Editing an antibody Fv against a bacterial single-stranded DNA-binding protein

The target is a single-stranded DNA-binding protein from Actinomycetota, possibly just one domain of it. The site of interest lies mostly on its strands, with helix and loop residues alongside.

Target sequence: MAATKNAVKKSEQLEEEVDYSLNDLLLRGRVSAPATTKELPSGDKVVEFRLIVTRAEREGVDTLDIAAWSAKIRKVALTLEGDEWIEVSGSIHRRFWQSPTGVASRWQIEAAEIVRL

The binder is an antibody Fv, with variable domains from a heavy chain (HC) and a light chain (LC).

Starting design: VH: DVQLQESGPSLVKPSQTLSLTCSVTGDTSSIQVWSWIRKFPGNRLEYMGYVYSSGIAYYNPSLKSRISITRDTSKNQYYLDLNSVTTEDTATYYCANRDGDYWGQGTLVTVSA VL: DIVLTQSPATLSVTPGNSVSLSCRASQSVRQWLHWYQQKSHESPRLLIKYANKLESGIPSRFSGSGSGTDFTLSINSVETEDFGMYFCQQSYGTIYTFGGGTKLEIK

A model of the two together, with the target as the first chain:
């Protein structure tokens, strides 16, 4: 909310620095196993699965945690089978929670699009 | 069956914005990503960018400051806006699905004073 | 940018003979290399996806091979309907590029 007279005239004056943030990624890989649905205490649903991506310059794979939050993307995610090749467009986010040993976290990719290959 | 048709002006003056529409008919339930491609005189093709049904788009860096690809899923229409055109933007413009199975017939756009 | 270099620029062939068209990438694109045909006054037509997967409705005289940086489109027993431009295109990166094309013409 604009808190000053200058904020009301943003078309004439910009007082804040430009935000250069970008969180946009594109992945291609194979589905590790069928997705699972998780219901949060809030009642919100999320569908989760893992994507296996080969490394470009060395052996091995990265196994990446993917989450689908919107109803559209959850529906697509629930139809995926293991070893199916897909493309995911989305963003990466760090989830935090309390554990017996303190604050824990993990990285999770939020899928905005899922396309079969 | 899926059909694509480009529409828009055939002549645009330098410094103006080129605006084209891709109208799509048929069963698009299996198509989630749409592209714009252009062919210059001399048979050189340039992939301009693509857009997901969600509106997320990826653009060729050579065009990034000038290009916008958007969509209206309720109308099954996909749009190309290219700002500040010059005579070097004269080309035949195509819309297509990203997988490359379906293409419009192409529309020639000439940029001339 | 991933540069795709096609050779030769022009290939003259008598119908019935076989030809091979080359596409070389400036860096590995693994299998994310596709082939298109474009005849005069027509839209591009997808022939081959993922280096070697023939698209439905494309005659079996067309085939593709290669991976990484070196790719080949082969046409066995060229027919008169095959004359036109051939382009390779990569989709390995988020930014797609086309090769410069090879014109296949009657000798």
């Amino acid at each position: 909310m604009a808190a000053t007279k200058n904020a009301v005239k943003k078309s004439e004056q910009l007082e804040e620095e430009v935000d250069y943030s970008l969180n946009d990624l594109l992945l291609r890989g194979r589905v590790s196993a069928p997705a699972t649905t998780k219901e949060l205490p809030s009642g919100d649903k999320v569908v989760e699965f893992r994507l296996i991506v080969t490394r470009a310059e060395r052996e091995g794979v990265d196994t990446l945690d993917i989450a689908a939050w919107s109803a559209k993307i959850r529906k697509v995610a629930l139809t995926l089978e293991g070893d199916e090749w897909i493309e995911v467009s989305g963003s990466i986010h760090r989830r935090f929670w309390q554990s017996p040993t303190g604050v824990a976290s993990r990285w999770q990719i939020e899928a905005a699009e899922i396309v079969r290959l | 069956d899926v059909q694509l048709q480009e529409s828009g002006p055939s002549l645009v003056k330098p410094s103006q914005t080129l605006s084209l529409t891709c109208s799509v008919t048929g069963d698009t339930s299996s198509i989630q990503v749409w592209s714009w491609i252009r062919k210059f005189p001399g048979n050189r093709l340039e992939y301009m960018g693509y857009v997901y049904s969600s509106g997320i788009a990826y653009y060729n860096p050579s065009l990034k400051s000038r290009i916008s690809i958007t969509r209206d899923t309720s109308k099954n229409q996909y749009y190309l806006d290219l700002n500040s055109v010059t005579t070097e933007d004269t080309a035949t413009y195509y819309c297509a699905n990203r997988d490359g199975d379906y293409w419009g017939q192409g529309t020639l756009v000439t940029v001339s004073a | 940018d991933i540069v795709l270099t096609q050779s030769p620029a022009t290939l003259s062939v008598t119908p019935g003979n076989s030809v091979s068209l080359s596409c070389r990438a400036s860096q590995s694109v693994r299998q994310w290399l596709h082939w298109y045909q474009q005849k005069s006054h027509e839209s591009p037509r997808l022939l081959i996806k993922y280096a070697n997967k023939l698209e439905s409705g494309i005659p079996s005289r067309f085939s593709g091979s290669g991976s990484g940086t070196d790719f080949t489109l082969s046409i066995n027993s060229v027919e008169t309907e095959d004359f036109g431009m051939y382009f390779c295109q990569q989709s390995y990166g988020t930014i797609y590029t086309f090769g410069g094309g090879t014109k296949l013409e009657i000798k």

Every structure and binding outcome here comes from computation, and none from experiment. Binder residues are marked HC or LC, and unmarked residues belong to the target. Numbering is sequential along each chain and follows no antibody scheme. Each variant is built from the running best and compared with it, beginning with the starting design.

The first variant changes HC serine 53 to tryptophan in CDR-H2. The starting design cannot be placed reliably on the target, so the serine has no known partners. The edit is worth a look, because it is predicted to impair binding. The variant's placement is also uncertain, so no contact explains the result, and the edit is dropped.

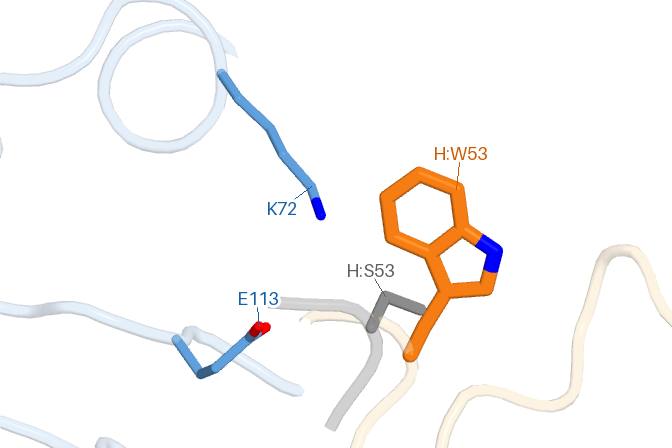
HC serine 53 to tryptophan, with the old side chain in gray, the new one in orange, and target residues Lys72 and Glu113 in blue. Dashes in these pictures mark polar contacts in a single prediction; the text counts only contacts that most of the models share.

In CDR-L3, LC serine 91 to threonine adds a methyl group to a residue whose contacts are likewise unknown. This leaves predicted binding essentially unchanged. There is still no dependable pose to interpret, and the serine stays.

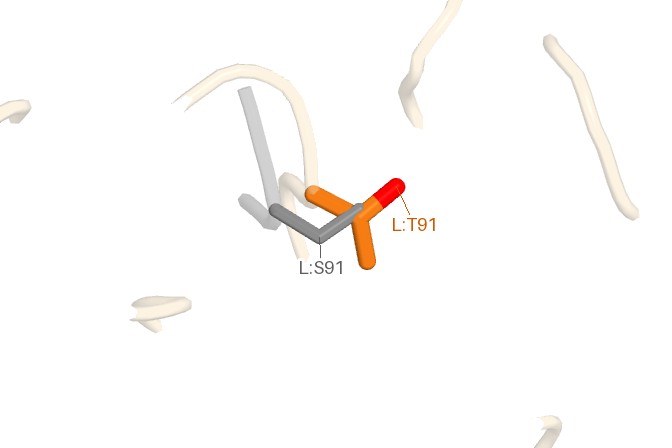
LC serine 91 to threonine, with no target residue near enough to draw.

HC serine 54 to aspartate puts a negative charge into CDR-H2, again where no partner can be assigned. The resulting binder is a weaker predicted hit than the running best and is set aside. Charge repulsion is conceivable, but without a settled pose that is only a guess.

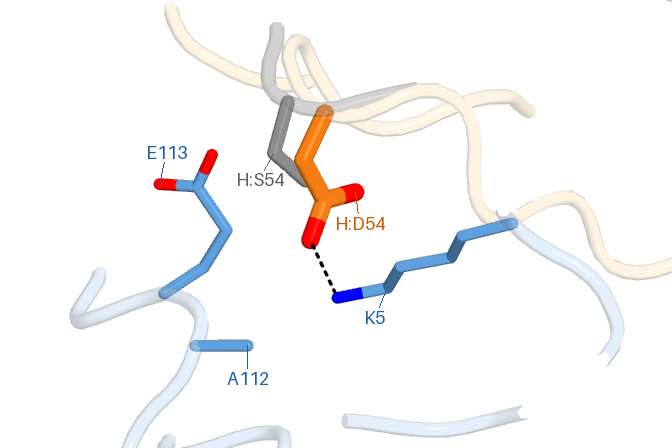
HC serine 54 to aspartate, with target Lys5, Ala112 and Glu113.

HC arginine 98 to tyrosine trades a positive charge in CDR-H3, its partners undefined, for a neutral ring. Computationally, this binder compares unfavorably with the running best. Its position on the target is unresolved, though the result suggests that the charge may be useful. The arginine is kept.

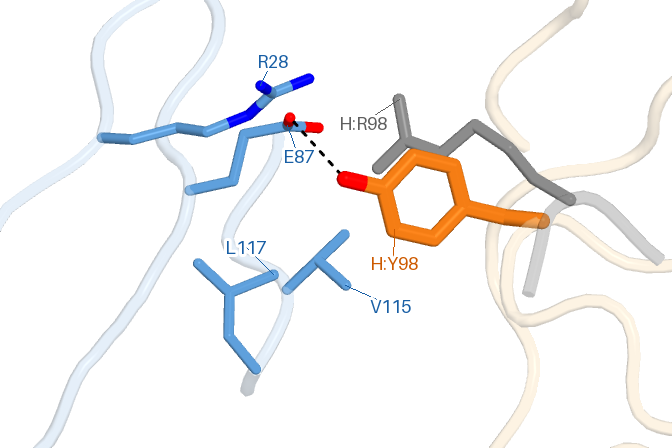
HC arginine 98 to tyrosine, with target Arg28, Glu87, Val115 and Leu117.

LC isoleucine 95 to serine makes a hydrophobic CDR-L3 residue, with no established contacts, small and polar. When introduced into this binder, the edit has little effect on predicted binding. The serine finds no consistent partner on the target, and the starting design remains the running best.

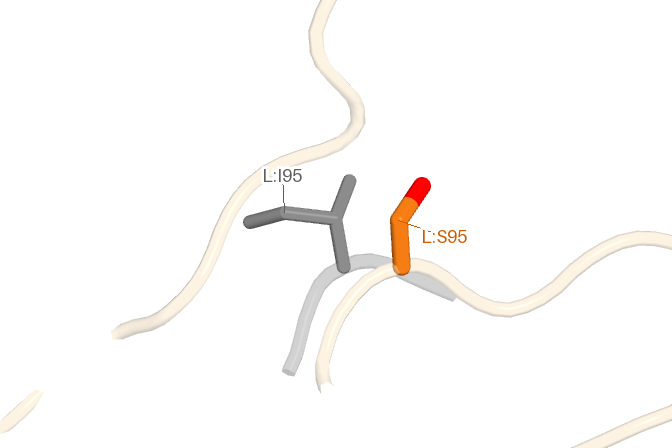
LC isoleucine 95 to serine, with no target residue within drawing range.

HC tyrosine 58 to arginine replaces a CDR-H2 ring, whose contacts are unknown, with a long, positively charged side chain. This edit deserves a look, because it improves predicted binding. The binder now takes a defined pose, in which HC Arg58 forms a salt bridge with Asp24 and a hydrogen bond to Ser89. Arginine can pair with an acid while donating hydrogen bonds to its neighbors, which plausibly anchors the loop. This variant becomes the running best.

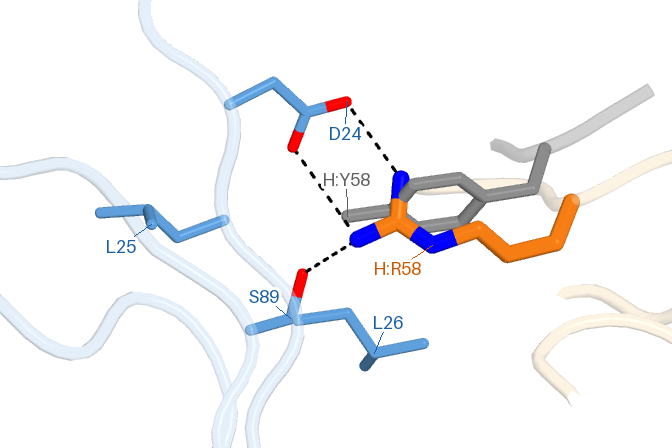
HC tyrosine 58 to arginine, with target Asp24, Leu25, Leu26 and Ser89.

The next variant changes HC arginine 98 to leucine. In the running best, this arginine makes a salt bridge with Glu87 while sitting near the similarly charged Arg28. The edit greatly weakens predicted binding and is discarded. The defined pose is lost, which suggests that pairing with Glu87 outweighs any repulsion from Arg28. The earlier tyrosine, also uncharged, fits that reading.

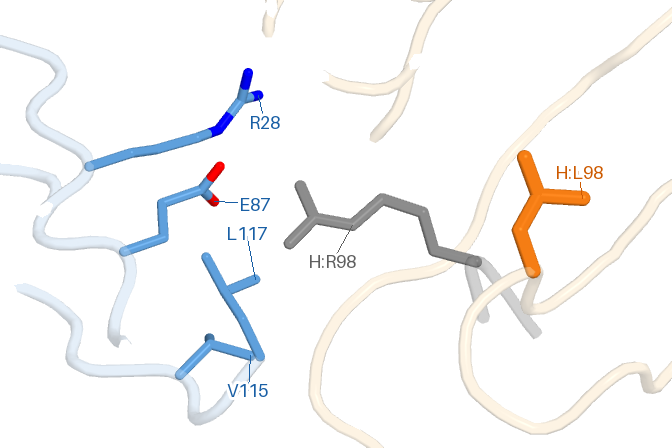
HC arginine 98 to leucine, with target Arg28, Glu87, Val115 and Leu117.

HC tyrosine 52 to tryptophan enlarges a CDR-H2 ring that hydrogen-bonds to Glu87 and rests against Ser89, Glu113 and Val115. The binder with this edit is a weaker predicted hit than the running best. It no longer settles into a reliable position. Tryptophan lacks the hydroxyl and may be too broad for this patch of strands, and the tyrosine stays.

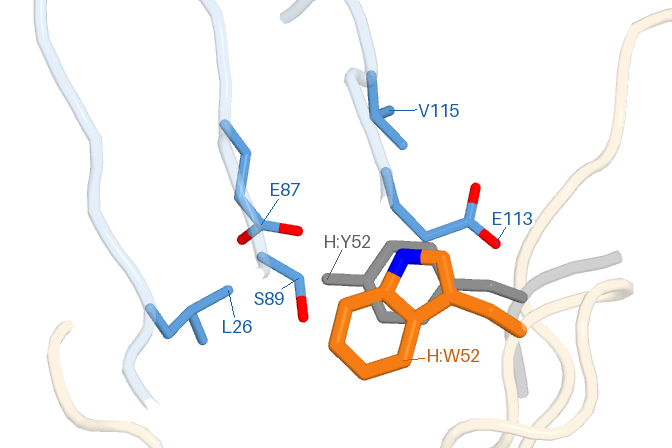
HC tyrosine 52 to tryptophan, with target Leu26, Glu87, Ser89, Glu113 and Val115.

Further along CDR-H2, HC isoleucine 56 to threonine alters a residue that only grazes Ser89, Ala112 and Glu113. In the computation, this binder compares favorably with the running best. HC Thr56 lies against Glu113 and hydrogen-bonds to it through both side chain and backbone, while HC Ser54 gives up its backbone hydrogen bond and packing with that glutamate. Threonine keeps isoleucine's branching but adds a hydroxyl, which probably suits an acidic neighbor better. The edit is carried forward.

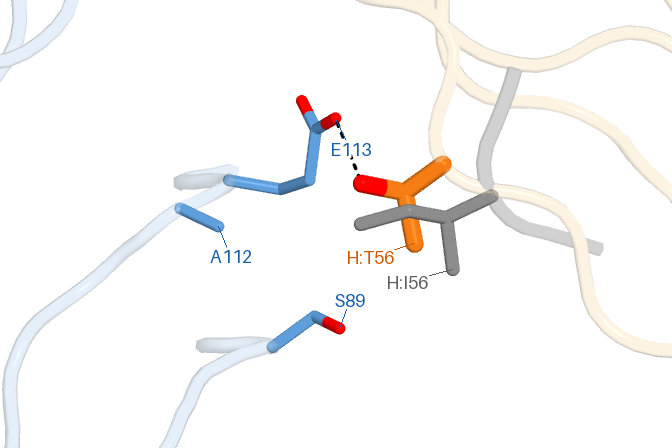
HC isoleucine 56 to threonine, with target Ser89, Ala112 and Glu113.

HC serine 54 to alanine removes a hydroxyl that still hydrogen-bonds to Glu113. Introduced into this binder, it improves predicted binding. HC Ala54 and HC Gly55 now make backbone hydrogen bonds to Glu113, and HC Ser53 gains a backbone hydrogen bond to Lys72. A small, neutral side chain seems to let the loop seat its backbone better, whereas the earlier aspartate would bring a like charge toward Glu113. The alanine joins the running best.

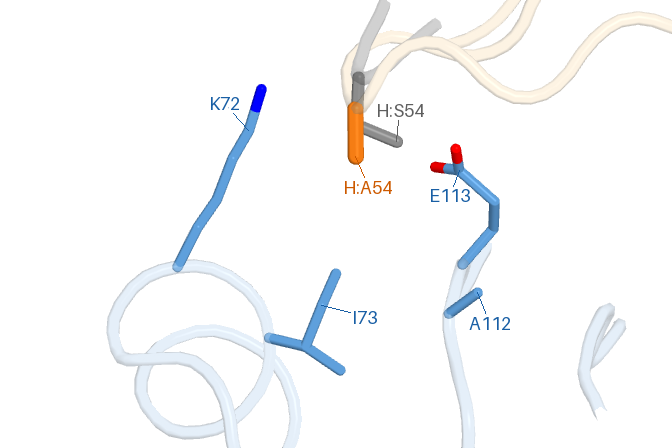
HC serine 54 to alanine, with target Lys72, Ile73, Ala112 and Glu113.

LC serine 91 to tryptophan adds bulk to a residue that makes a backbone hydrogen bond to Arg28. The edit is instructive, because it hardly moves predicted binding. That bond persists, presumably because it needs no particular side chain, and HC Arg98 comes close to the positive charge of Arg28. The edit is not kept.

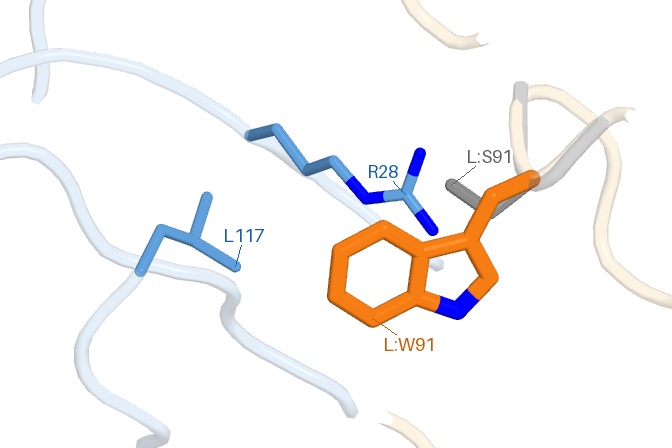
LC serine 91 to tryptophan, with target Arg28 and Leu117.

HC serine 53 to threonine modifies a residue that hydrogen-bonds to Lys72 through both backbone and side chain. The edit weakens predicted binding and is dropped. Although threonine retains a hydroxyl, it holds no lasting contact with the target. Its branch next to the backbone may disturb the way this turn sits.

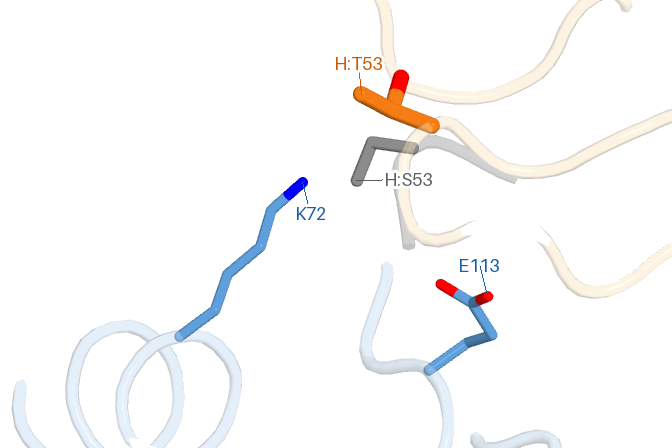
HC serine 53 to threonine, with target Lys72 and Glu113.

The next variant combines HC threonine 56 to valine with LC tyrosine 96 to isoleucine. The threonine lies against Glu113 and hydrogen-bonds to it, while the CDR-L3 tyrosine just brushes Arg28. This binder is a weaker predicted hit than the running best. HC Val56 keeps the packing and backbone bond but loses the side-chain bond, LC Ile96 has no regular partner, and LC Arg30 comes to rest on target Ala56. The missing threonine hydroxyl is a plausible cause, but the edits cannot be separated. Neither is retained.

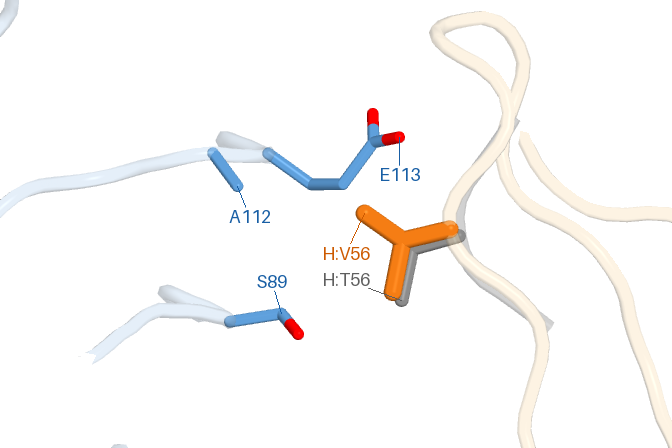
HC threonine 56 to valine, with target Ser89, Ala112 and Glu113.

HC arginine 98 to methionine comes together with LC tyrosine 92 to serine. The arginine pairs with Glu87, and the CDR-L3 tyrosine makes a backbone hydrogen bond to Arg28. Computationally, the binder carrying both compares very unfavorably with the running best, and both are discarded. No trustworthy pose remains. Loss of the salt bridge would agree with the other replacements of HC Arg98, although the LC edit may contribute.

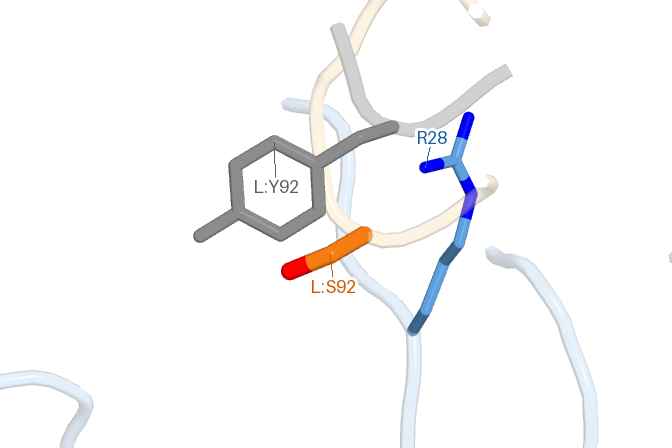
LC tyrosine 92 to serine, with target Arg28.

Another variant pairs HC serine 53 to tryptophan with LC threonine 94 to serine. The HC serine hydrogen-bonds to Lys72, and the CDR-L3 threonine leans on Leu26. When introduced into this binder, the pair improves predicted binding, and both edits are carried forward. HC Trp53 spreads over the helix residues Lys72, Ile73 and Val76 and hydrogen-bonds to the backbone of Ile114. LC Ser94 only skims Leu26, and HC Val33 loses its packing against Val115.

Covering nonpolar helix surface with a large ring could explain the gain, though neither edit is tested alone in this background. The same tryptophan fared worse in the starting design, so it may help only once the rest of CDR-H2 is anchored.

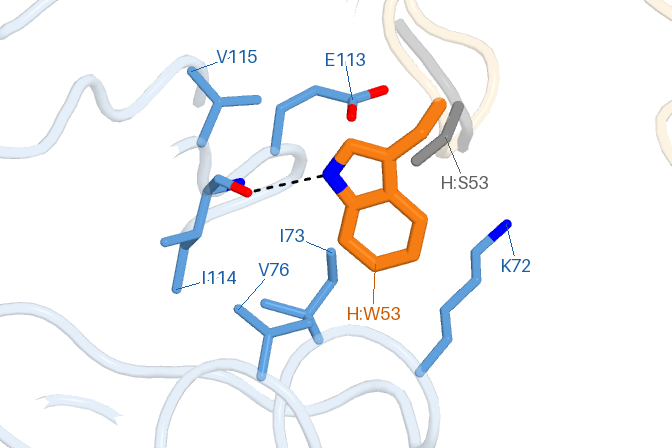
HC serine 53 to tryptophan, with target Lys72, Ile73, Val76, Glu113, Ile114 and Val115.

LC serine 91 to tryptophan returns on the updated running best, where the serine still makes its backbone hydrogen bond to Arg28. It merits a second look, because it again leaves predicted binding about where it was. The tryptophan keeps the same bond and adds no contact, consistent with a side chain that matters little. The serine stays.

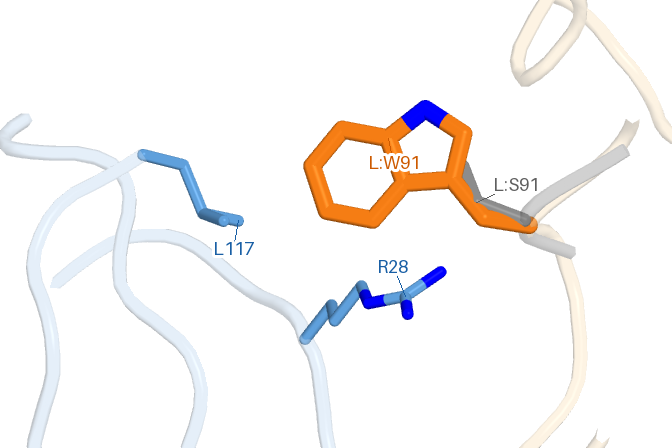
LC serine 91 to tryptophan, with target Arg28 and Leu117.

LC isoleucine 95 to serine is also repeated, at a residue with no persistent target contact. The edit leaves predicted binding much the same and is not adopted. The serine does not engage the target either, which probably explains the indifference.

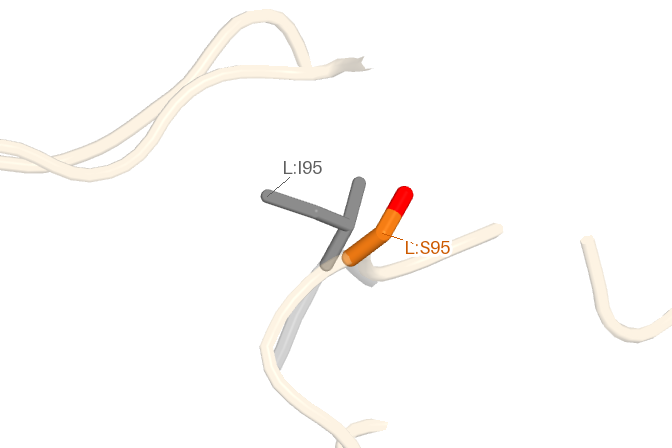
LC isoleucine 95 to serine, with no target residue close enough to show.

The best design overall carries HC serine 53 to tryptophan, HC serine 54 to alanine, HC isoleucine 56 to threonine, HC tyrosine 58 to arginine and LC threonine 94 to serine. It is predicted to bind far better than the starting design, and its interface is modelled with confidence.

Final design: VH: DVQLQESGPSLVKPSQTLSLTCSVTGDTSSIQVWSWIRKFPGNRLEYMGYVYWAGTARYNPSLKSRISITRDTSKNQYYLDLNSVTTEDTATYYCANRDGDYWGQGTLVTVSA VL: DIVLTQSPATLSVTPGNSVSLSCRASQSVRQWLHWYQQKSHESPRLLIKYANKLESGIPSRFSGSGSGTDFTLSINSVETEDFGMYFCQQSYGSIYTFGGGTKLEIK

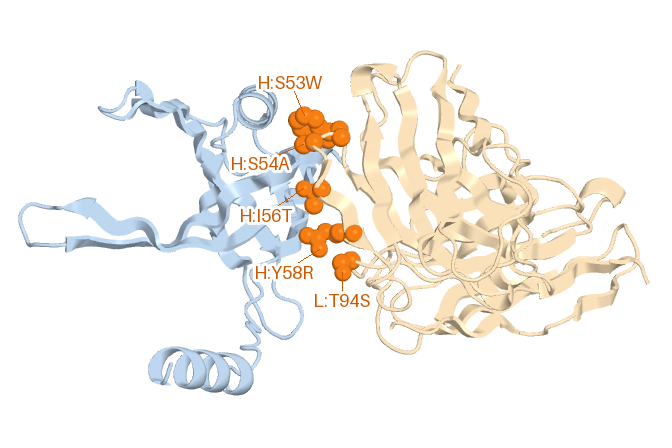
The whole final complex, with the target in pale blue, the binder in pale orange and the side chains that differ from the start as orange spheres.

Against this target, the predictions favor positive charges aimed at its acids. HC Arg58 pairs with Asp24, hydrogen-bonds to Ser89 and the Leu25 backbone, and lies against Leu26. HC Arg98 pairs with Glu87, which also accepts a hydrogen bond from HC Tyr52.

CDR-H2 carries much of the modelled interface. The favored loop has a small, neutral residue at HC 54 and a hydroxyl-bearing threonine at HC 56, with backbone hydrogen bonds from this stretch holding Glu113. In that setting, and alongside LC Ser94, a large aromatic at HC 53 covers the helix. Around this core, HC Gln32 meets Val115 and Arg116, LC Arg30 bonds to Thr54, and LC Trp32 rests on Arg28 and Leu117, though none of these is varied.

The predictions argue against uncharged replacements at HC 98, a larger ring at HC 52 and threonine at HC 53. With less certainty, they also disfavor an acid at HC 54 and removal of the hydroxyl at HC 56. They offer little reward for changing LC 91, which reaches Arg28 through a backbone bond, or LC 95, which has no steady part in the interface.